The target is a TyeA family type III secretion system gatekeeper subunit from Spartinivicinus.

Target sequence: MYNKEQFFKDLLVLQDKSWVRANDIDNFVNALNLKDAEEVIGFLQQFKQLVREIPVEAFNDMDHRFNLLEAIQEALDIAIEKEEDELQ

Starting nanobody, numbered sequentially along the chain: QVQLVESGGGSVQAGGSLRLSCAASGSISSFHAMAWFRQAPGKGREGVAVIRKRPHYADAVKGRFTISQDNAKNTLYLQMNSLKPEDTAMYYCAAQKYYSLLSTYFDLSSYDYWGQGTQVTVSS

Backbone model:
Amino acid sequence: MYNKEQFFKDLLVLQDKSWVRANDIDNFVNALNLKDAEEVIGFLQQFKQLVREIPVEAFNDMDHRFNLLEAIQEALDIAIEKEEDELQ
Amino acid sequence: QVQLVESGGGSVQAGGSLRLSCAASGSISSFHAMAWFRQAPGKGREGVAVIRKRPHYADAVKGRFTISQDNAKNTLYLQMNSLKPEDTAMYYCAAQKYYSLLSTYFDLSSYDYWGQGTQVTVSS
């Protein structure tokens, strides 16, 4: 289970970006050394939910919160599409 | 550290067949993917076939080549049928240890381990 202490550390790394791109999420995910698409999808779903649980007022900039959630969702869509292709 | 060693290369007439093997020093079931690449003289290295949950092939070899693996023997195979002179190349075995979100099937940078290659020469 991905714990909240590690979540906060990872969030700080991503918040150093003025704009989070798909490549930033890609680098983050690849550093986790996960073997399977199911693990990556599960992780990204959990990470997205943890970001949503942070009160809006705790973000300095609502555009950064929206950008981060959009980037995570983009990565999820890619991972799901690739896994669907593998299962055909 | 994993070592990959290819074998089964050689010379064959056009229309012939060869079967390449790639022996791994560690468990291949621990990899996200294994693949065959090839490089003709003076050309870049290009993807041939990859196996993840199922096989995927470059268009140039579809229907002629079959990738497979035997996890018990830690060996990857490439069955090459209906060989053509343009298949002449050094063939390399490669392995990808971990999932990569944005990589394609034949992105060289996604493969962590490489063999030394085995030569395939197809004469007309």

All structures and binding changes described here were computed by a model, and none were measured.

## Design 1: S100R/L102G/Y105K

S100R/L102G/Y105K, all in the binder's CDR3, was predicted to be neutral. R100 added contact with the target's N30, but glycine gave up L102's packing against A22 and I78, and lysine lost Y105's hydrogen bond to D85. Gains and losses may have cancelled, and the starting design remained the incumbent.

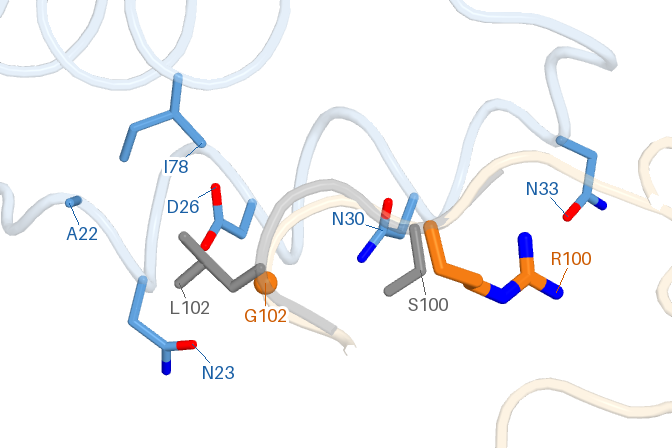
L102G and S100R near target residues A22, D26, N30 and I78, with old side chains in gray, new ones in orange and the target in blue. Throughout, dashed lines are the polar contacts of just the one model drawn; only those that persist from model to model count as bonds in the text.

## Design 2: Y98F/Y105L

Y98F/Y105L, also in CDR3, left predicted affinity about the same and was not kept. F98 lay against the target's N33 and L34 just as tyrosine had, while L105 lost the hydrogen bond to D85. Neither tyrosine hydroxyl appeared to contribute much.

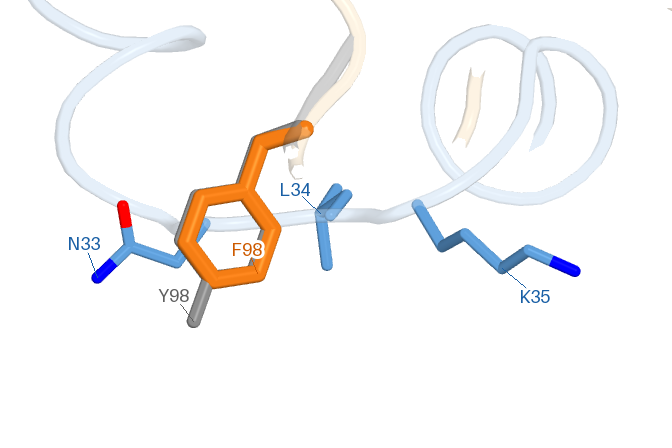
Y98F beside the target's N33, L34 and K35.

## Design 3: R52I/S100R

Predicted affinity increased with R52I/S100R, which became the incumbent. In CDR2, R52 had placed a positive charge close to the target's K82. Isoleucine removed that likely repulsion while staying in contact with E86. R100 again reached the target's N30, and the binder's L102 picked up N23. Either swap, or both, could account for the gain.

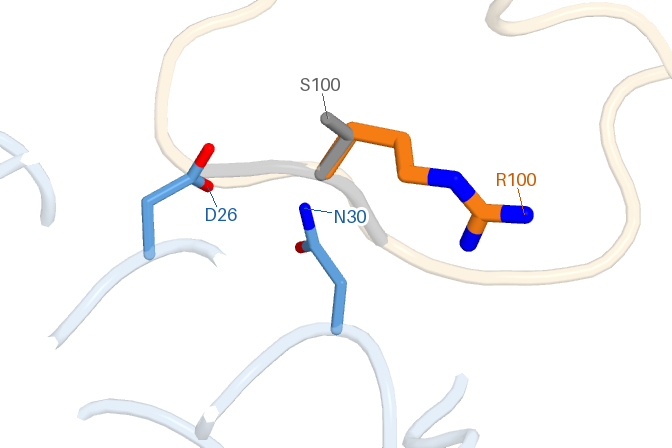
S100R with the target's D26 and N30.

## Design 4: L101I

L101I, alone in CDR3, was predicted to improve binding and was carried forward. Leucine had sat against the target's D26 and a hydrophobic patch of A75, I78 and A79. Isoleucine traded A79 for V40 and added a backbone hydrogen bond to D26. The two side chains are the same size, so the earlier branch point of isoleucine probably suited the shape of this patch better.

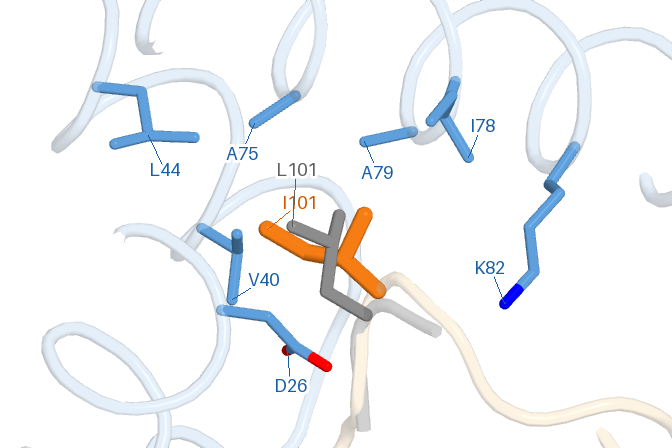
L101I among the target's D26, V40, A75, I78 and A79.

## Design 5: F31I/L102V

With F31I/L102V, predicted affinity fell sharply, and the incumbent stayed. The shorter V102 lost the target's N23 and I78, though it held D26 and gained A22. In CDR1, F31 had only grazed the target's K35, and isoleucine made no lasting contact. These small changes do not readily explain so large a drop.

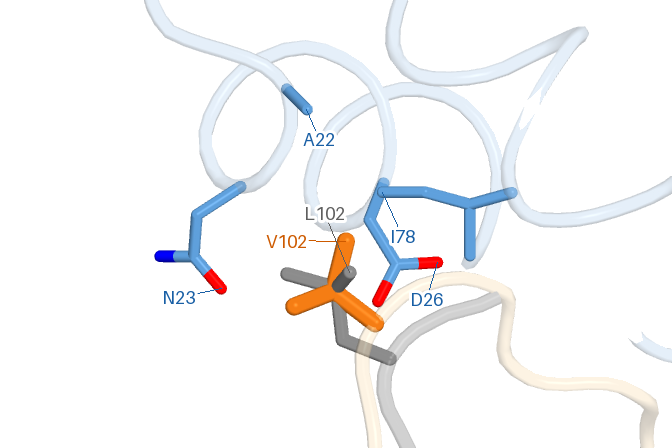
L102V near the target's A22, N23, D26 and I78.

## Design 6: K53R/R100K/I101L

K53R/R100K/I101L was predicted to be deleterious and was dropped. In CDR2, R53 kept a salt bridge to the target's E83 but lost the one to E38, while K100 made the same contacts as arginine. L101 moved back from V40 to A79. That reversal of design 4 plausibly contributed, although the other swaps may share the cost.

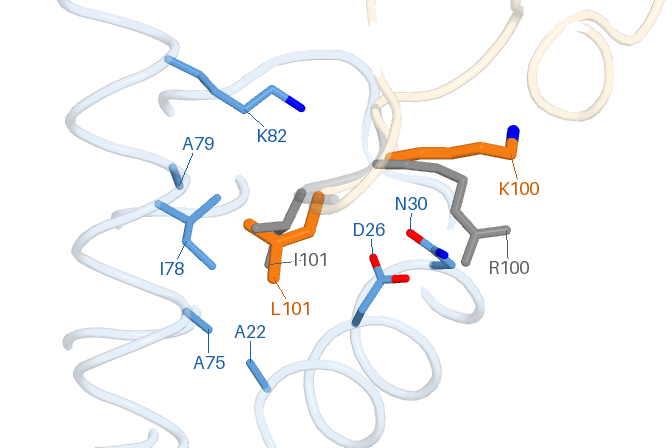
I101L and R100K with the target's D26, N30, A75, I78 and A79.

## Design 7: S103F/Y105W

The CDR3 pair S103F/Y105W was predicted to impair binding severely and was discarded. F103 merely preserved the backbone hydrogen bond to the target's K82, and W105 settled against D85 and E86. Meanwhile, the binder's K53 lost its hold on both E38 and E86, suggesting that the added bulk displaced CDR2.

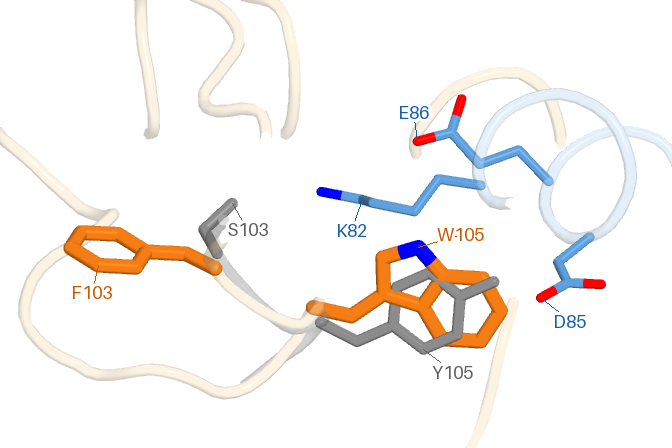
S103F and Y105W beside the target's K82, D85 and E86.

## Design 8: R54N/I101F/L102W

R54N/I101F/L102W caused a large decrease in predicted affinity, leaving the incumbent in place. In CDR2, asparagine exchanged R54's hydrogen bonds with the target's D85 and E86 for one to the L87 backbone, and neighboring K53 let go of E83 and E86. F101 reached further across the hydrophobic patch but lost its backbone bonds to D26 and K82. W102 retained only D26. The rings may have been too large for the loop to seat properly.

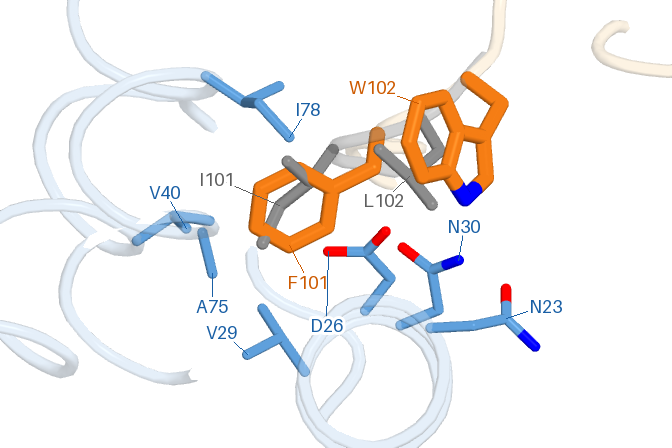
I101F and L102W near the target's D26, V29, V40, A75 and I78.

## Design 9: S30R

Predicted affinity decreased with the single CDR1 swap S30R, which was not kept. Serine and arginine both only brushed the target's K35, so the contacts offer little explanation. Placing a positive charge near that lysine may have been unfavorable.

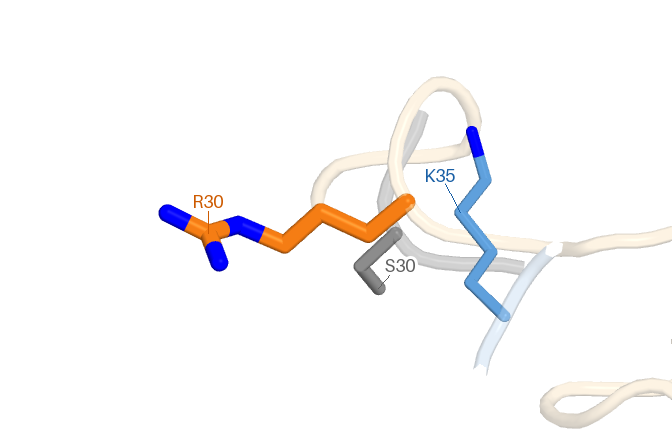
S30R next to the target's K35.

## Design 10: F31D

F31D, also in CDR1, was predicted to be strongly deleterious and was rejected. The model could not place this binder with confidence, so its contacts are unknown. Since F31 had hardly met the target, its ring may instead support the shape of the binder's loops. That would also fit design 5, where this ring was lost too.

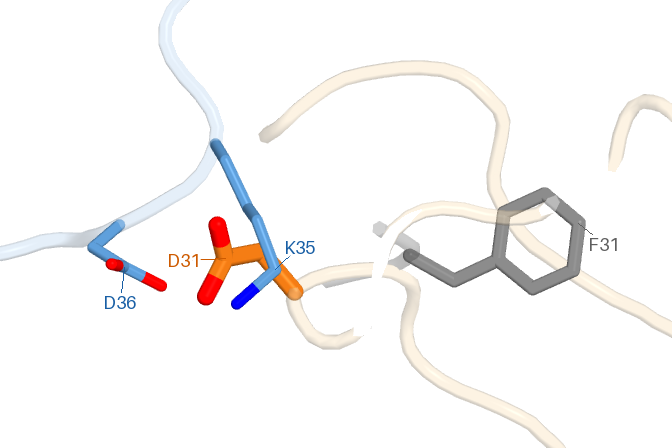
F31D laid onto the incumbent's pose, near the target's K35 and D36.

## Design 11: S29R/Y98R

S29R/Y98R was predicted to be neutral, so the incumbent stood. In CDR1, R29 kept the bond to the target's K35, which uses the binder's backbone and so needs no particular side chain. R98 gave up L34 but hydrogen bonded to N30 and N33. Polar contacts apparently could stand in for aromatic packing here.

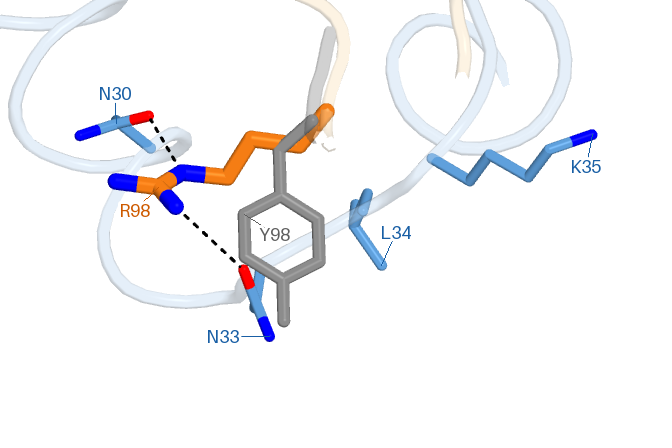
Y98R with the target's N30, N33 and L34.

## Design 12: Y98F/L102K

Y98F/L102K was predicted to impair binding and was set aside. F98 again reproduced the tyrosine's contacts. K102 formed a salt bridge with the target's D26, but lost N23, I78 and the backbone bond to D26, while the binder's I101 slipped off A75. Since Y98F seemed harmless in design 2, lysine is the likelier cause, its charge perhaps a poor trade for the lost packing.

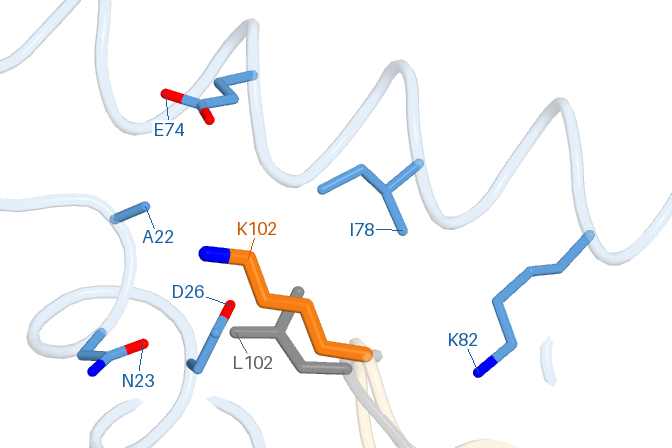
L102K near the target's N23, D26 and I78.

## Design 13: I52R/Y98G/I101L

Predicted affinity dropped steeply with I52R/Y98G/I101L, and the design was discarded. No reliable binding geometry emerged, so any explanation rests on the old contacts. The swaps undid the earlier changes at binder positions 52 and 101 and removed the ring that had covered the target's N33 and L34. Glycine may also have loosened CDR3.

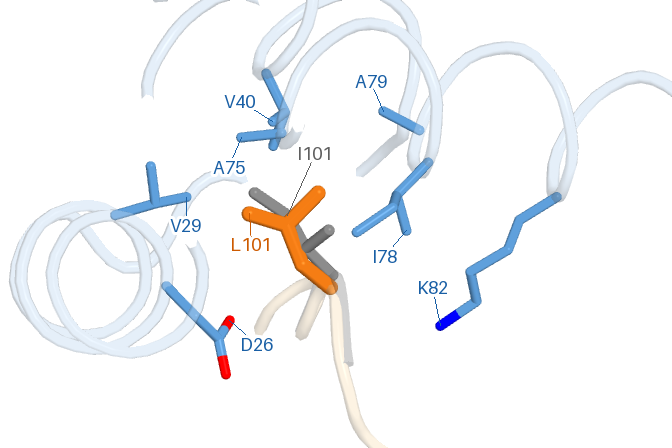
I101L with the target's V40, A75, I78 and A79.

## Design 14: R54Y/H56K

The CDR2 pair R54Y/H56K decreased predicted affinity and was not adopted. Y54 rested on the target's L87 in place of arginine's hydrogen bonds to D85 and E86. K56 traded histidine's bond to E86 for bonds to the D85 and Q88 backbone. The binder's K53 also lost E83 and E86, and new contacts from Y105 apparently did not compensate.

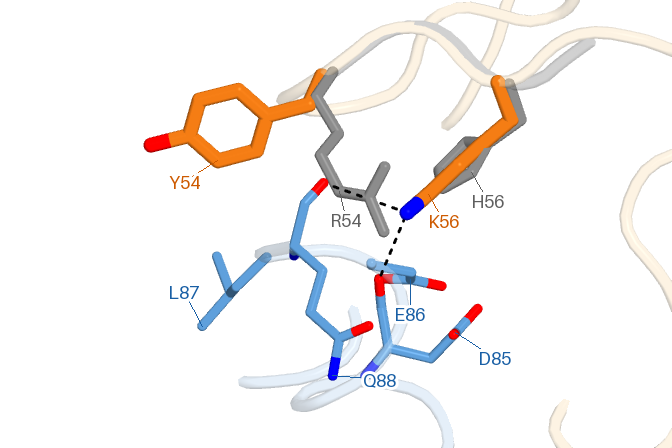
R54Y and H56K beside the target's D85, E86, L87 and Q88.

## Design 15: S29G/R100F

S29G/R100F was predicted to be deleterious, and the incumbent held. Both positions kept their backbone bonds, to the target's K35 and K82 respectively, and F100 lay against D26 as well as N30. No lost contact explains the result. A positive charge may suit the area around D26 better than a ring, or glycine may have made CDR1 too flexible.

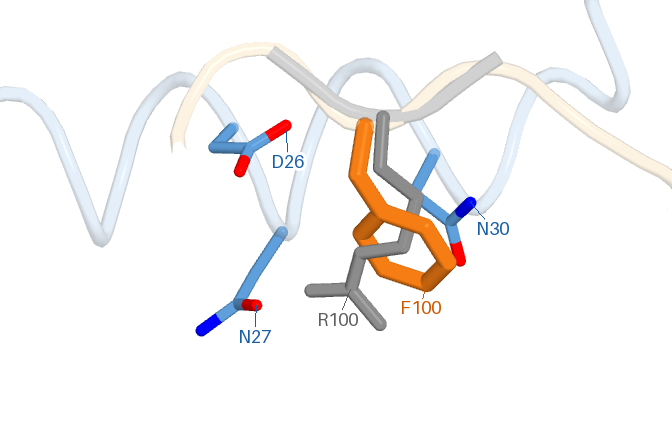
R100F near the target's D26, N27 and N30.

## Design 16: R54M/Y99L

R54M/Y99L was predicted to weaken binding greatly and was dropped. M54 kept a backbone bond to the target's E86 but lost D85 and shifted toward L87 and Q88. As in the other designs that replaced R54, the binder's K53 came away from E83 and E86. In CDR3, L99 held A37 and V40 and gained K82, but lost D36. Either swap could have contributed.

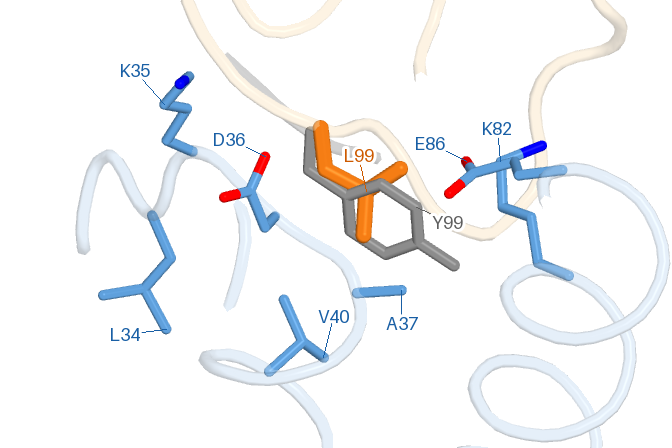
Y99L among the target's D36, A37, V40 and K82.

## Design 17: Y99F/S103P/Y105E

The CDR3 swaps Y99F/S103P/Y105E were predicted to be beneficial and made a new incumbent. F99 retained tyrosine's contacts, extended to the target's A79 and K82, and added a backbone bond to K35. Shedding the hydroxyl may have let the ring sit more snugly on this largely nonpolar surface. P103 kept the backbone bond to K82 and may have stiffened the loop, while E105 made no persistent contact. No swap was tested alone, so the credit is shared.

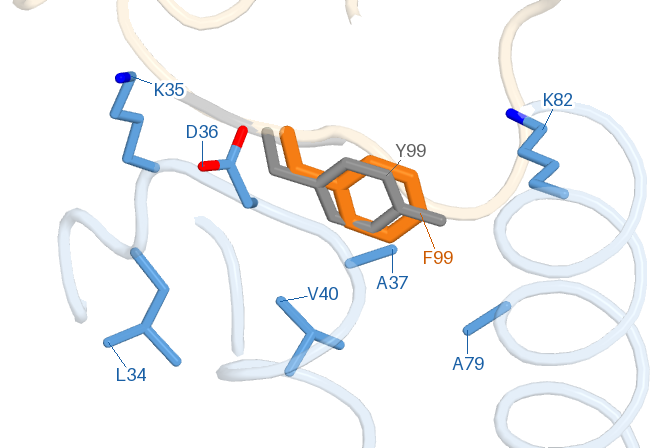
Y99F with the target's L34, K35, V40, A79 and K82.

## What this target wants

Design 17 was the best overall, with a confidently modelled interface and predicted binding far better than at the start. It carried R52I/Y99F/S100R/L101I/S103P/Y105E.

Final sequence: QVQLVESGGGSVQAGGSLRLSCAASGSISSFHAMAWFRQAPGKGREGVAVIIKRPHYADAVKGRFTISQDNAKNTLYLQMNSLKPEDTAMYYCAAQKYFRILPTEFDLSSYDYWGQGTQVTVSS

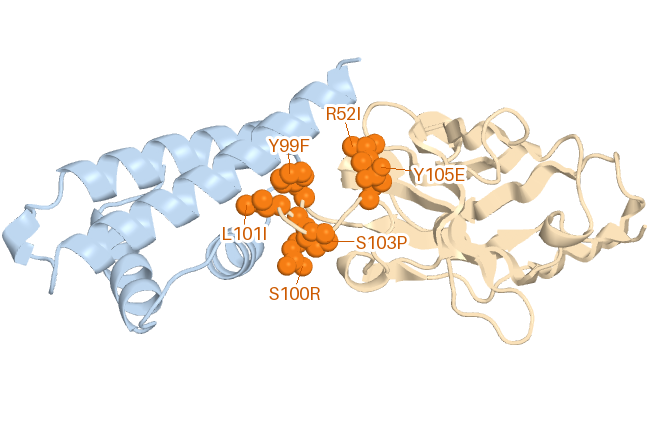
The final complex, with the target in pale blue, the binder in pale orange and side chains changed from the start as orange spheres.

The predictions favor a CDR3 with well-fitted hydrophobic side chains: phenylalanine at 99 against the target's A37, V40 and A79, isoleucine at 101 against V40, A75 and I78, and leucine at 102 against A22 and I78. The preference at 101 is the best supported, since it was tested alone. Backbone hydrogen bonds to the target's L34, K35, D26 and K82 anchor the loop. Arginine suits binder position 100, where it ended up in a salt bridge with D26, and proline is accommodated at 103.

In CDR2, the predictions favor keeping K53, R54 and H56 against the target's acidic E38, D85 and E86, with an uncharged residue at 52, near K82. In CDR1, they favor keeping F31 despite its minimal contact. Binder positions 29, 98 and 105 appeared more tolerant.

The predictions argue against arginine at 30 and aspartate at 31. With less certainty, because the swaps came in groups, they also disfavor replacing R54, putting lysine at 102, and crowding positions 101 to 103 with large aromatic rings.